# Side-chain replacements in a minibinder against a DUF3284 protein

The site on this DUF3284 domain-containing protein from Marinilactibacillus poses a mixed chemical problem. Its helices and strands present aromatic rings and methionines among lysines, arginines and small polar groups, so a binder has to cover nonpolar surface without depriving those polar neighbours of partners.

Target sequence: MKIDKKLKISTDQFYKQLIRSIQNDILTQTGEEVLEHELEGYSYDKNFPNNQIATMTITEIIHNKIYEYKMVTDKNIIVSRYTISSQEKNTCEVEYEEHVEFEGALQSLNDSFMGSVMMYFKKRRFASMLSNVERTVNKNESNE

Starting binder, 67 residues: DDDLMDDIIEIFEKYGFELIEKYEEKTDEYTYQRALVRDKKTGKKYRVELVKFDDGLIYFDIYEVKE

Folding the sequences together gives this model.
């Protein structure tokens, strides 16, 4: 149940942008500057619409290889994992996995329906993150 | 350019749900979308919520709404 894609950017470029993105969110939400080696295990509250809070936890960091986080709301849990590899200098392959748990009441919905919804969002989460990373990396290269 | 809520509503409609209402709110930090749908077979209503943040993070939730 994983999705992958090959990108025309390096492993280092992809990984650094993921780390920068979470560091910026932590700074915005808490005012703290958290270094890469301090990220694993770090947990913070993220503001959501309607005065709700999600708890974000960075659950695993391996430099240039793995970035995983968990988001917990009052209604569900999502774990998102990116695994990065490359055999060539200017490309990388990124695998995306996720696990999502909803409130028990939703377990009565049709499994095929929920499977379709979950697959749609898995693809959109991955595509959204890839798009943001590629856009940012390409902008930085243009400024060199 | 695609609307996340419109896409998910197409999936709901394919599975026998109908849209009752939609709502959208945008801020500097995120886009929040919400819909109320009804399962035509059971009559049960569900609220669908989406949040898309500036950094591309997407949150989705669905829960039953008791009248």
């Amino acid at each position: 149940m994983k999705i992958d894609k090959k990108l025309k950017i390096s492993t280092d470029q992809f990984y650094k942008q993921l780390i920068r993105s979470i560091q910026n969110d932590i700074l915005t939400q808490t005012g703290e500057e958290v270094l890469e080696h301090e990220l694993e295990g770090y947990s913070y509250d993220k503001n959501f619409p309607n005065n709700q809070i999600a708890t974000m936890t960075i659950t695993e960091i391996i430099h240039n290889k793995i970035y995983e986080y968990k988001m917990v709301t009052d209604k569900n849990i999502i774990v998102s994992r990116y695994t990065i590899s490359s055999q060539e200098k200017n490309t990388c392959e990124v695998e995306y996995e996720e696990h999502v748990e909803f409130e028990g009441a939703l377990q009565s919905l049709n499994d095929s329906f929920m499977g379709s919804v979950m697959m749609y969002f898995k693809k959109r989460r991955f595509a959204s993150m890839l798009s943001n990373v590629e856009r940012t990396v390409n902008k930085n290269e243009s400024n060199e | 350019d695609d609307d996340l809520m419109d896409d998910i509503i197409e999936i709901f409609e394919k599975y026998g749900f109908e849209l009752i209402e939609k709502y959208e709110e945008k801020t500097d930090e995120y886009t929040y979308q919400r819909a109320l749908v009804r399962d035509k077979k059971t009559g049960k209503k569900y609220r669908v919520e989406l949040v898309k943040f500036d950094d591309g993070l997407i949150y989705f939730d669905i829960y039953e709404v008791k009248e």

All structures and outcomes described here are computational predictions, and none has been checked by experiment.

The starting binder meets the site mainly through its helix and its third and fourth strands. Each candidate is made from the best design so far, called the current lead, and is compared with it. Replacements always refer to binder residues.

## Candidate 1

Y32L, K52Y, Y59G and F60Y are together predicted to be harmful. In the binder's fourth strand, Y59 lies against target F48 and M71 and hydrogen-bonds to target T73 and N76, and glycine gives up nearly all of this. Binder Y60 loses contact with target F102 and V117, while binder L32 cannot keep the hydrogen bond to target N50. The space left at position 59 is a plausible cause, although no replacement is tested alone.

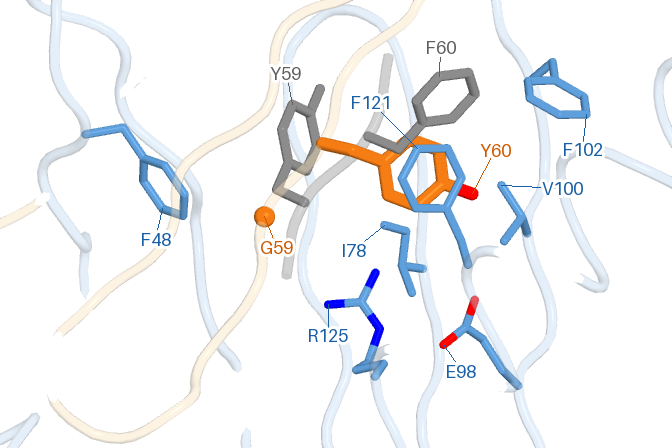
F60Y and Y59G near target F48, F102, F121 and R125, with old side chains in gray, new ones in orange and target residues in blue. Throughout, dashed lines are the polar contacts of just the one model drawn; the text goes by what most predictions agree on, which may be fewer bonds.

## Candidate 2

The pair D2V and D7E is also predicted to be harmful. In the binder helix, the longer glutamate keeps the hydrogen bond to target Y120 but not the salt bridge to target R124, and binder position 2 loses its slight contact with that arginine. Charge is conserved at position 7, so altered geometry may contribute, particularly as binder L4 and Y15 lose some packing too.

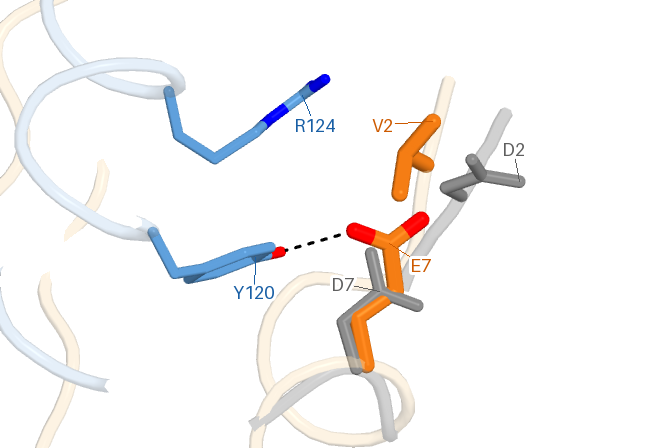
D7E and D2V beside target Y120 and R124.

## Candidate 3

Combining Y30E, Y32L, L57E and I58V is predicted to be very harmful. The binder cannot be placed reliably, so only the old contacts offer clues. Both tyrosines rest on target P49, binder L57 meets target Y69 and M71, and binder I58 fits against the target helix around F121. Introducing carboxylates at largely nonpolar contacts may be costly because they must shed water.

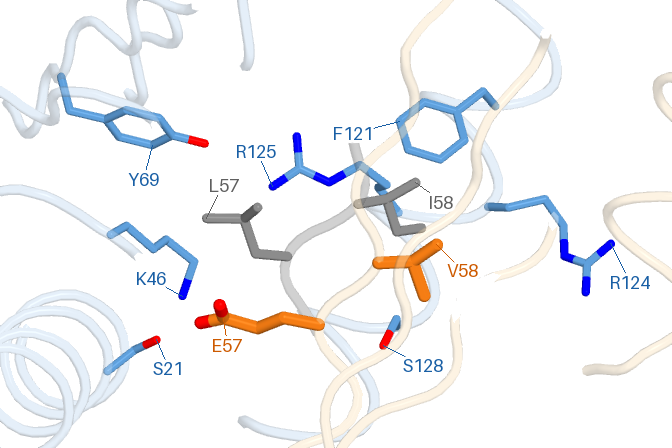
I58V and L57E with target K46, Y69, F121, R124, R125 and S128.

## Candidate 4

D2V with K52H is predicted to be harmless but brings no gain, and the current lead stays. Binder V2 now rests against target R124, and H52 in the third strand turns a glancing contact with target S128 into a hydrogen bond. These gains may be offset elsewhere, since binder D7 loses its salt bridge and binder Y46 leaves target L106.

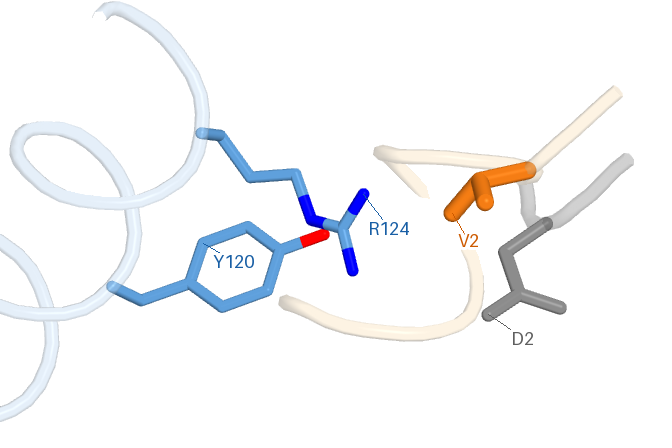
D2V next to target Y120 and R124.

## Candidate 5

For I8M, L50F and K52R, the predicted effect is harmful. Binder M8 adds target Y120 to its contacts with V117 and F121, binder F50 still meets target F121, and binder R52 finds no stable partner. The contacts do not clearly explain the decline, though longer or bulkier side chains may crowd the space around target F121.

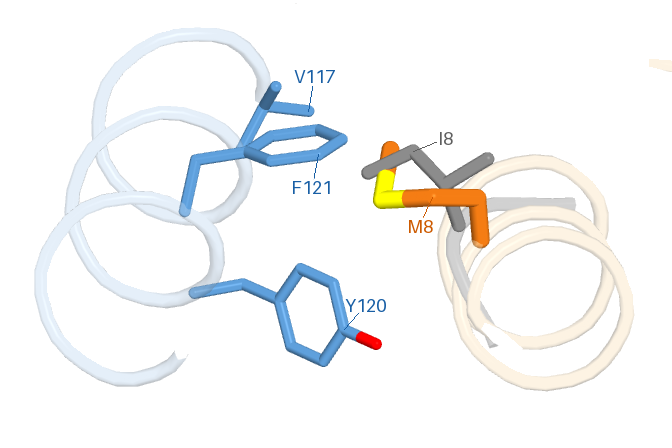
I8M among target V117, Y120 and F121.

## Candidate 6

L4E, Y46F, D54T and Y59T are predicted to be neutral overall and are not kept. Binder E4 forms a salt bridge to target R124 as binder D7 loses its own. Binder F46 retains target L109 but not L106, and binder T54 remains peripheral. Binder T59 loses the tyrosine's hydrogen bonds yet still covers target F48 and M71, which suggests that those bonds are dispensable in this setting.

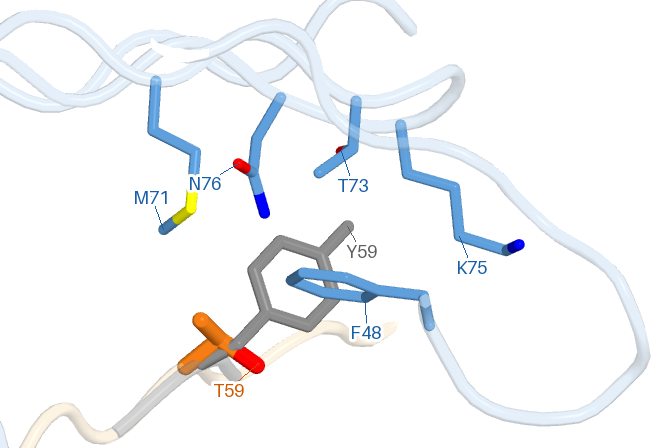
Y59T facing target F48, M71, T73 and N76.

## Candidate 7

The set Y15F, F17M, F53L and G56A is predicted to be strongly harmful, and no dependable binding arrangement emerges. In the current lead, binder Y15 hydrogen-bonds to target S112 and S116, binder F17 covers target L109 and F113, and binder F53 lies on target K46 and F48. Binder G56 makes a backbone hydrogen bond to target S128. Removing the hydroxyl, losing aromatic surface or restricting the glycine backbone could each contribute.

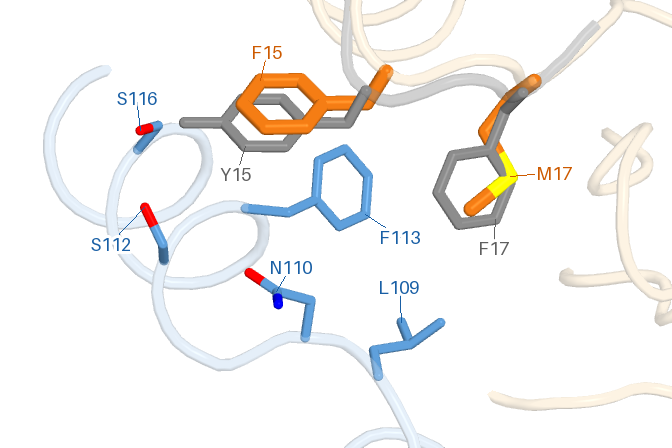
Y15F and F17M near target L109, S112, F113 and S116.

## Candidate 8

I58V and F60Q together are predicted to be harmless, without displacing the current lead. The smaller binder V58 retains only target R125. Binder Q60 leaves the nonpolar group of target F102, V117 and F121 and hydrogen-bonds to target R125 and the M118 backbone. The binder shifts on the target, so an alternative fit may compensate for the lost packing.

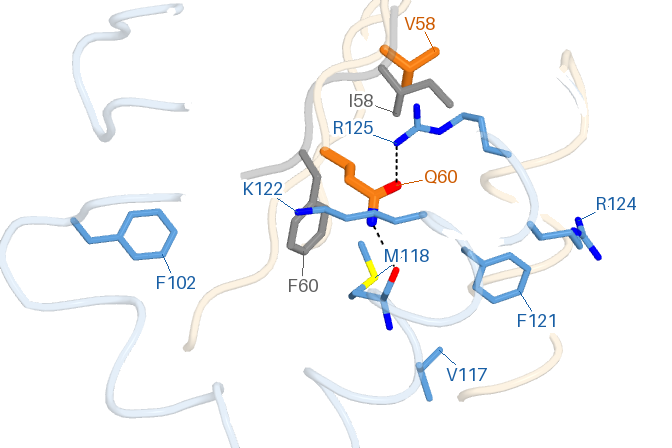
F60Q and I58V with target F102, V117, M118, F121 and R125.

## Candidate 9

D1S with V51I is predicted to be helpful, and this candidate becomes the current lead. Binder position 1, previously without a steady partner, gains a backbone hydrogen bond to target R124. In the third strand, the extra carbon of binder I51 reaches target F48 while preserving contact with P49. Either change could account for the gain, as both add to the interface without evident sacrifice.

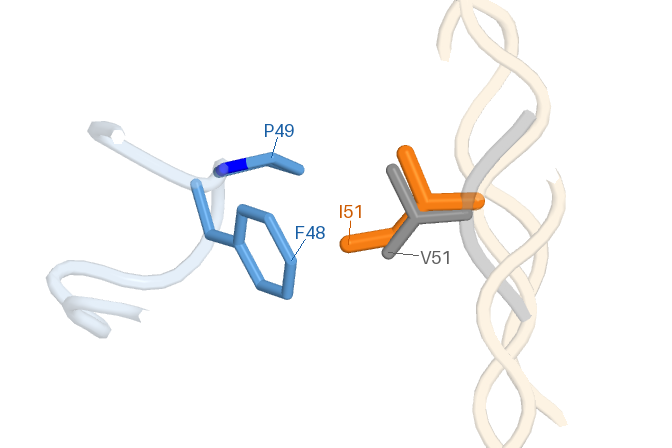
V51I against target F48 and P49.

## Candidate 10

S1Q, L4Y, E49D and L57W are predicted to do considerable harm. Binder W57 spreads onto target F48 and M129 and hydrogen-bonds to target Y69, and binder D49 bonds to target N50. However, binder Q1 loses the bond to target R124, binder Y4 leaves target Y120, and binder Y59 separates from target T73. The large indole may disturb its strand neighbours, and the added contacts do not rescue the set.

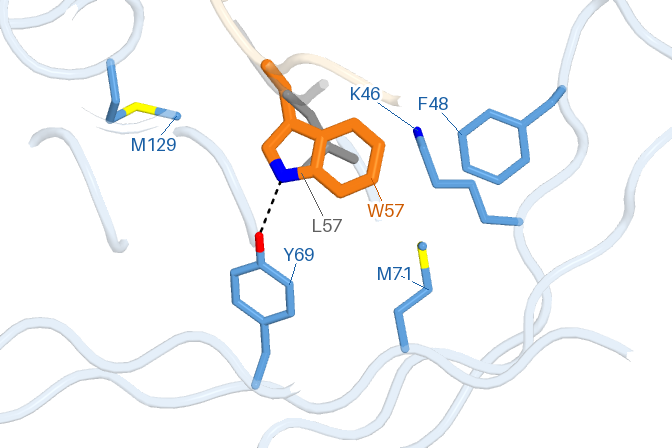
L57W among target K46, F48, Y69, M71 and M129.

## Candidate 11

The replacements I11F, K44L and Y46N are predicted to be very harmful. Binder F11 trades target Y120 for V117 and F121, while the short, polar N46 gives up the tyrosine's packing with target L106 and L109. Binder position 44 has little contact to lose. The binder shifts, and its S1 and D7 lose their hydrogen bonds, possibly because of added bulk on the helix or weaker support from the third strand.

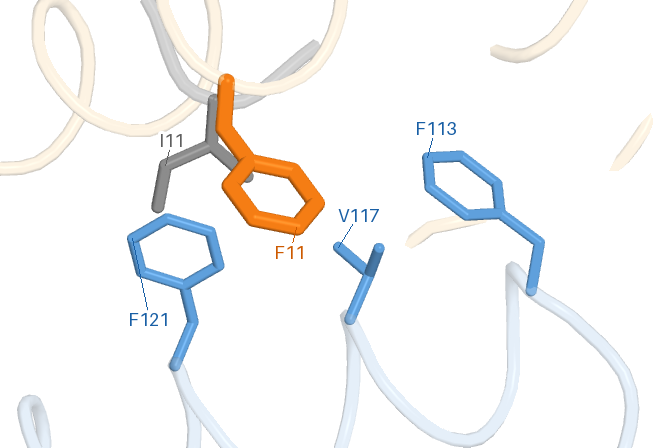
I11F near target F113, V117 and F121, with the old binder superimposed on the new pose.

## Candidate 12

Together, I8V, K52H, I62M and Y63W are predicted to be helpful, and all pass into the current lead. Binder M62 settles against target L106 and L109, which isoleucine only grazes in the preceding lead, plausibly because methionine is longer and more flexible. Binder H52 hydrogen-bonds to target S128 and removes a positive charge from beside target R124. Binder V8 exchanges target V117 for Y120, and binder W63 stays on target K75. K52H also occurs in the neutral candidate 4, so it cannot simply be given the credit.

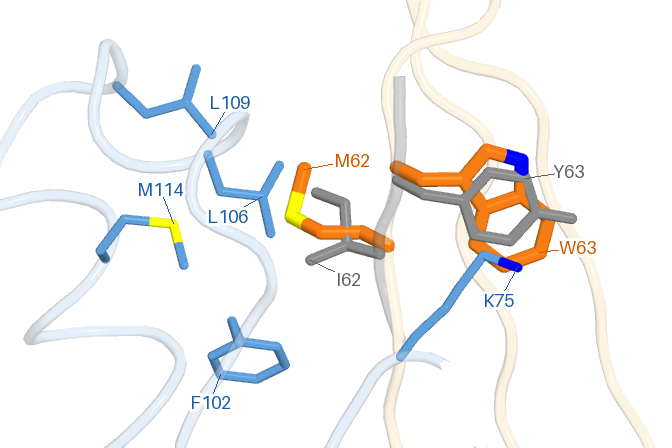
I62M and Y63W with target K75, F102, L106 and L109.

## Candidate 13

R34K, L50V and F53W are predicted to be helpful and are carried forward. Binder W53 presents a broader ring to the same partners, target K46 and F48, while the smaller binder V50 still reaches target F121. Binder position 34 stays off the interface. Elsewhere, binder D61 gains a salt bridge to target K75, binder M62 reaches target F113, and binder E49 moves its hydrogen bond from target Q52 to N50. The gain may therefore reflect small adjustments across the sheet.

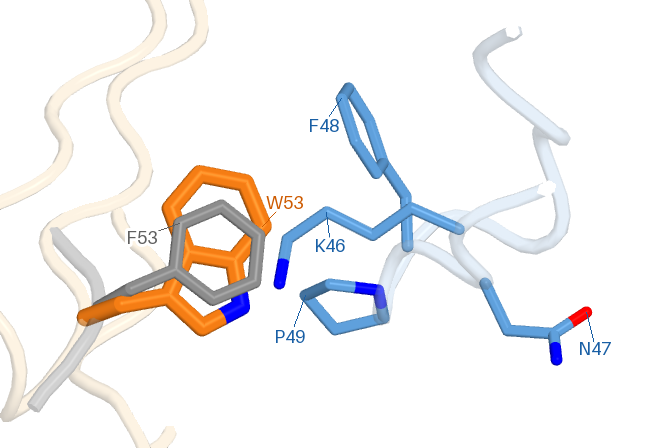
F53W beside target K46, N47, F48 and P49.

## Candidate 14

D54S and D61S are predicted to make little difference, so the current lead is unchanged. Binder position 54 only brushes target N132 with either side chain. Binder S61 still touches target K75 but forfeits the salt bridge, along with the hydrogen bond to target N76. New packing by binder Y46 and L57 may compensate.

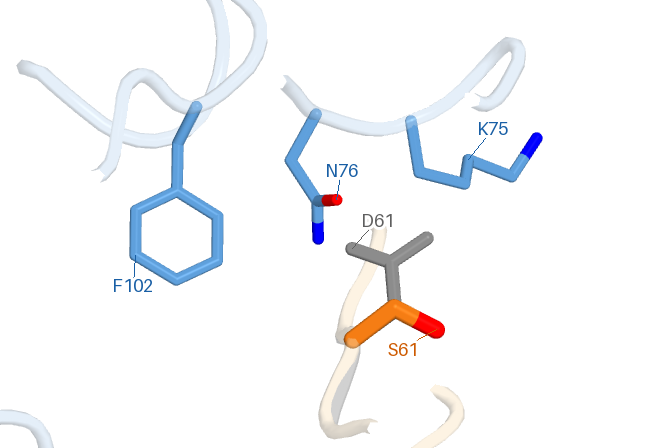
D61S near target K75, N76 and F102.

## Candidate 15

Pairing D39H with D61S is predicted to be harmless, though not an improvement. Binder position 39, in the second strand, has no lasting target contact before or after. Binder S61 again exchanges its polar interactions for simple contact with target K75, suggesting that the salt bridge contributes little on balance.

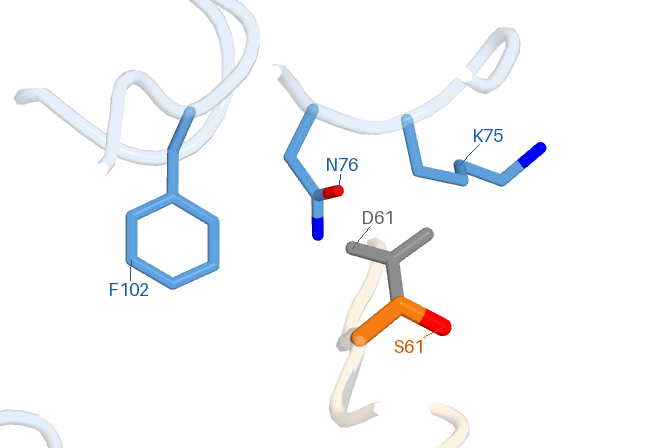
D61S with target K75, N76 and F102 alongside.

## Candidate 16

For R47I, D54S and D61S, the prediction is again neutral, and none is kept. Neither arginine nor isoleucine at binder position 47 engages the target steadily. The other contact changes match those of candidate 14, so adding R47I appears to have little effect.

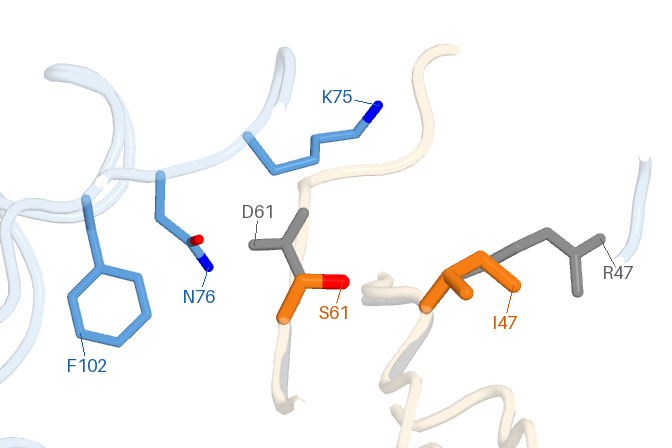
D61S and R47I shown with target K75, N76 and F102.

## Candidate 17

E49F, I51S, Y59L and M62Y are predicted to be severely harmful. Binder F49 cannot keep the hydrogen bond to target N50, and the small, polar binder S51 loses target F48 and P49. Binder L59 still covers target F48 and M71 but lacks the tyrosine's hydrogen bonds, while binder Y62 leaves target L106 and L109 for G104 and M114. Since candidate 6 tolerates losing the bonds at position 59, the lost packing at 51 and 62 may matter more.

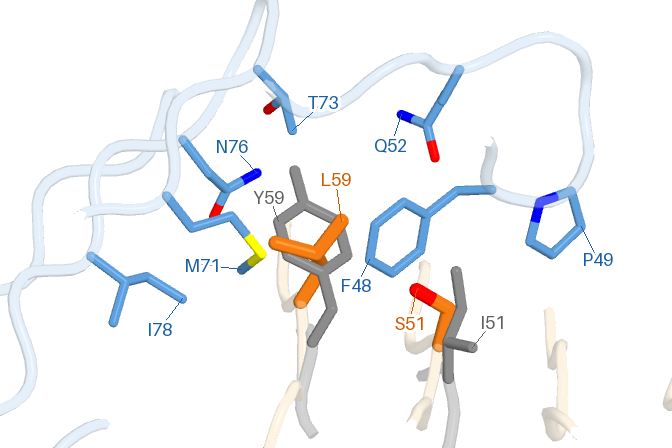
Y59L and I51S near target F48, P49, M71, T73 and N76.

## Candidate 18

The combination of D2V, R47I and D61S is predicted to be harmless and leaves the current lead in place. Binder V2 rests on target R124, while binder S1 and D7 lose their polar links to that arginine. Binder I47 has no steady partner, and binder S61 again gives up its salt bridge. Added packing by binder L57 against target K46 and M71 may balance these losses.

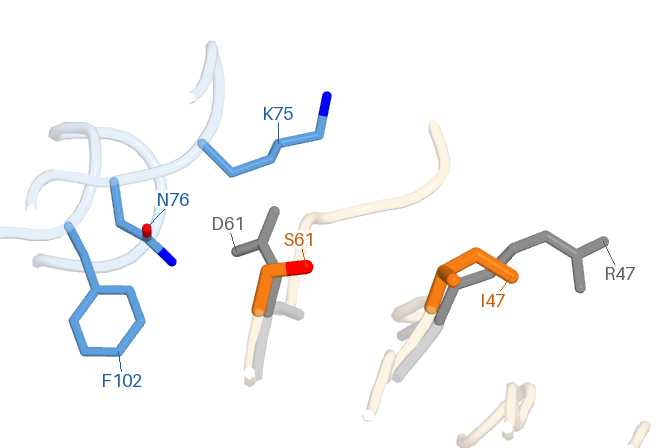
D61S and R47I in a view of target K75, N76 and F102.

## The final design

The best design is candidate 13, which is predicted to be a large improvement on the starting binder. It carries D1S and V51I from candidate 9, I8V, K52H, I62M and Y63W from candidate 12, and its own R34K, L50V and F53W.

Final sequence: SDDLMDDVIEIFEKYGFELIEKYEEKTDEYTYQKALVRDKKTGKKYRVEVIHWDDGLIYFDMWEVKE

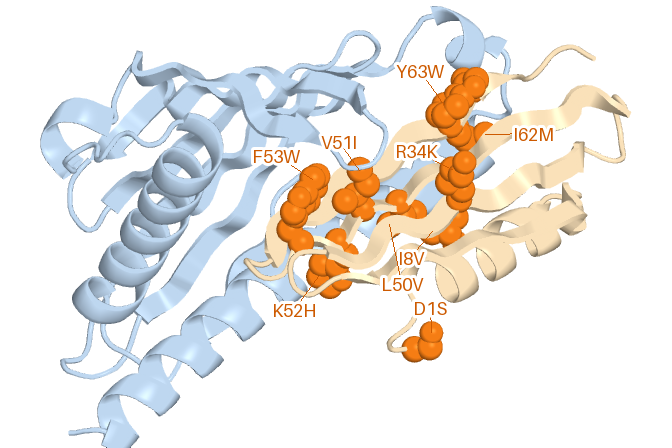
The whole final complex, with the target in pale blue, the binder in pale orange and side chains that differ from the start as orange spheres.

## What the target asks of a binder

The predictions favor fitted nonpolar packing bordered by polar contacts, although replacements come in groups and the preferences of single positions remain inferences. Around target Y120 and F121, they favor compact aliphatic side chains at binder positions 8, 11 and 50. Binder I58 and F60 also cover this area, though a shifted fit tolerates valine and glutamine there. Target L106, L109 and F113 suit the aromatic binder residues F12, Y15, F17 and Y46 together with the flexible M62. Around target F48, the favored arrangement has isoleucine at binder position 51, a large aromatic ring at 53 and enough side chain at 59 to cover target F48 and M71.

Among the polar contacts, the best design pairs binder S1 and D7 with target R124, binder Y15 with target S112 and S116, binder E49 with target N50, and binder H52 with target S128. Binder positions 39, 47, 54 and 61 tolerate the replacements tried. The predictions disfavor sets that add bulk at binder positions 8, 11, 50 or 57, put carboxylates at 30 and 57, or strip nonpolar surface from 46, 51 or 59, even when new contacts appear in exchange.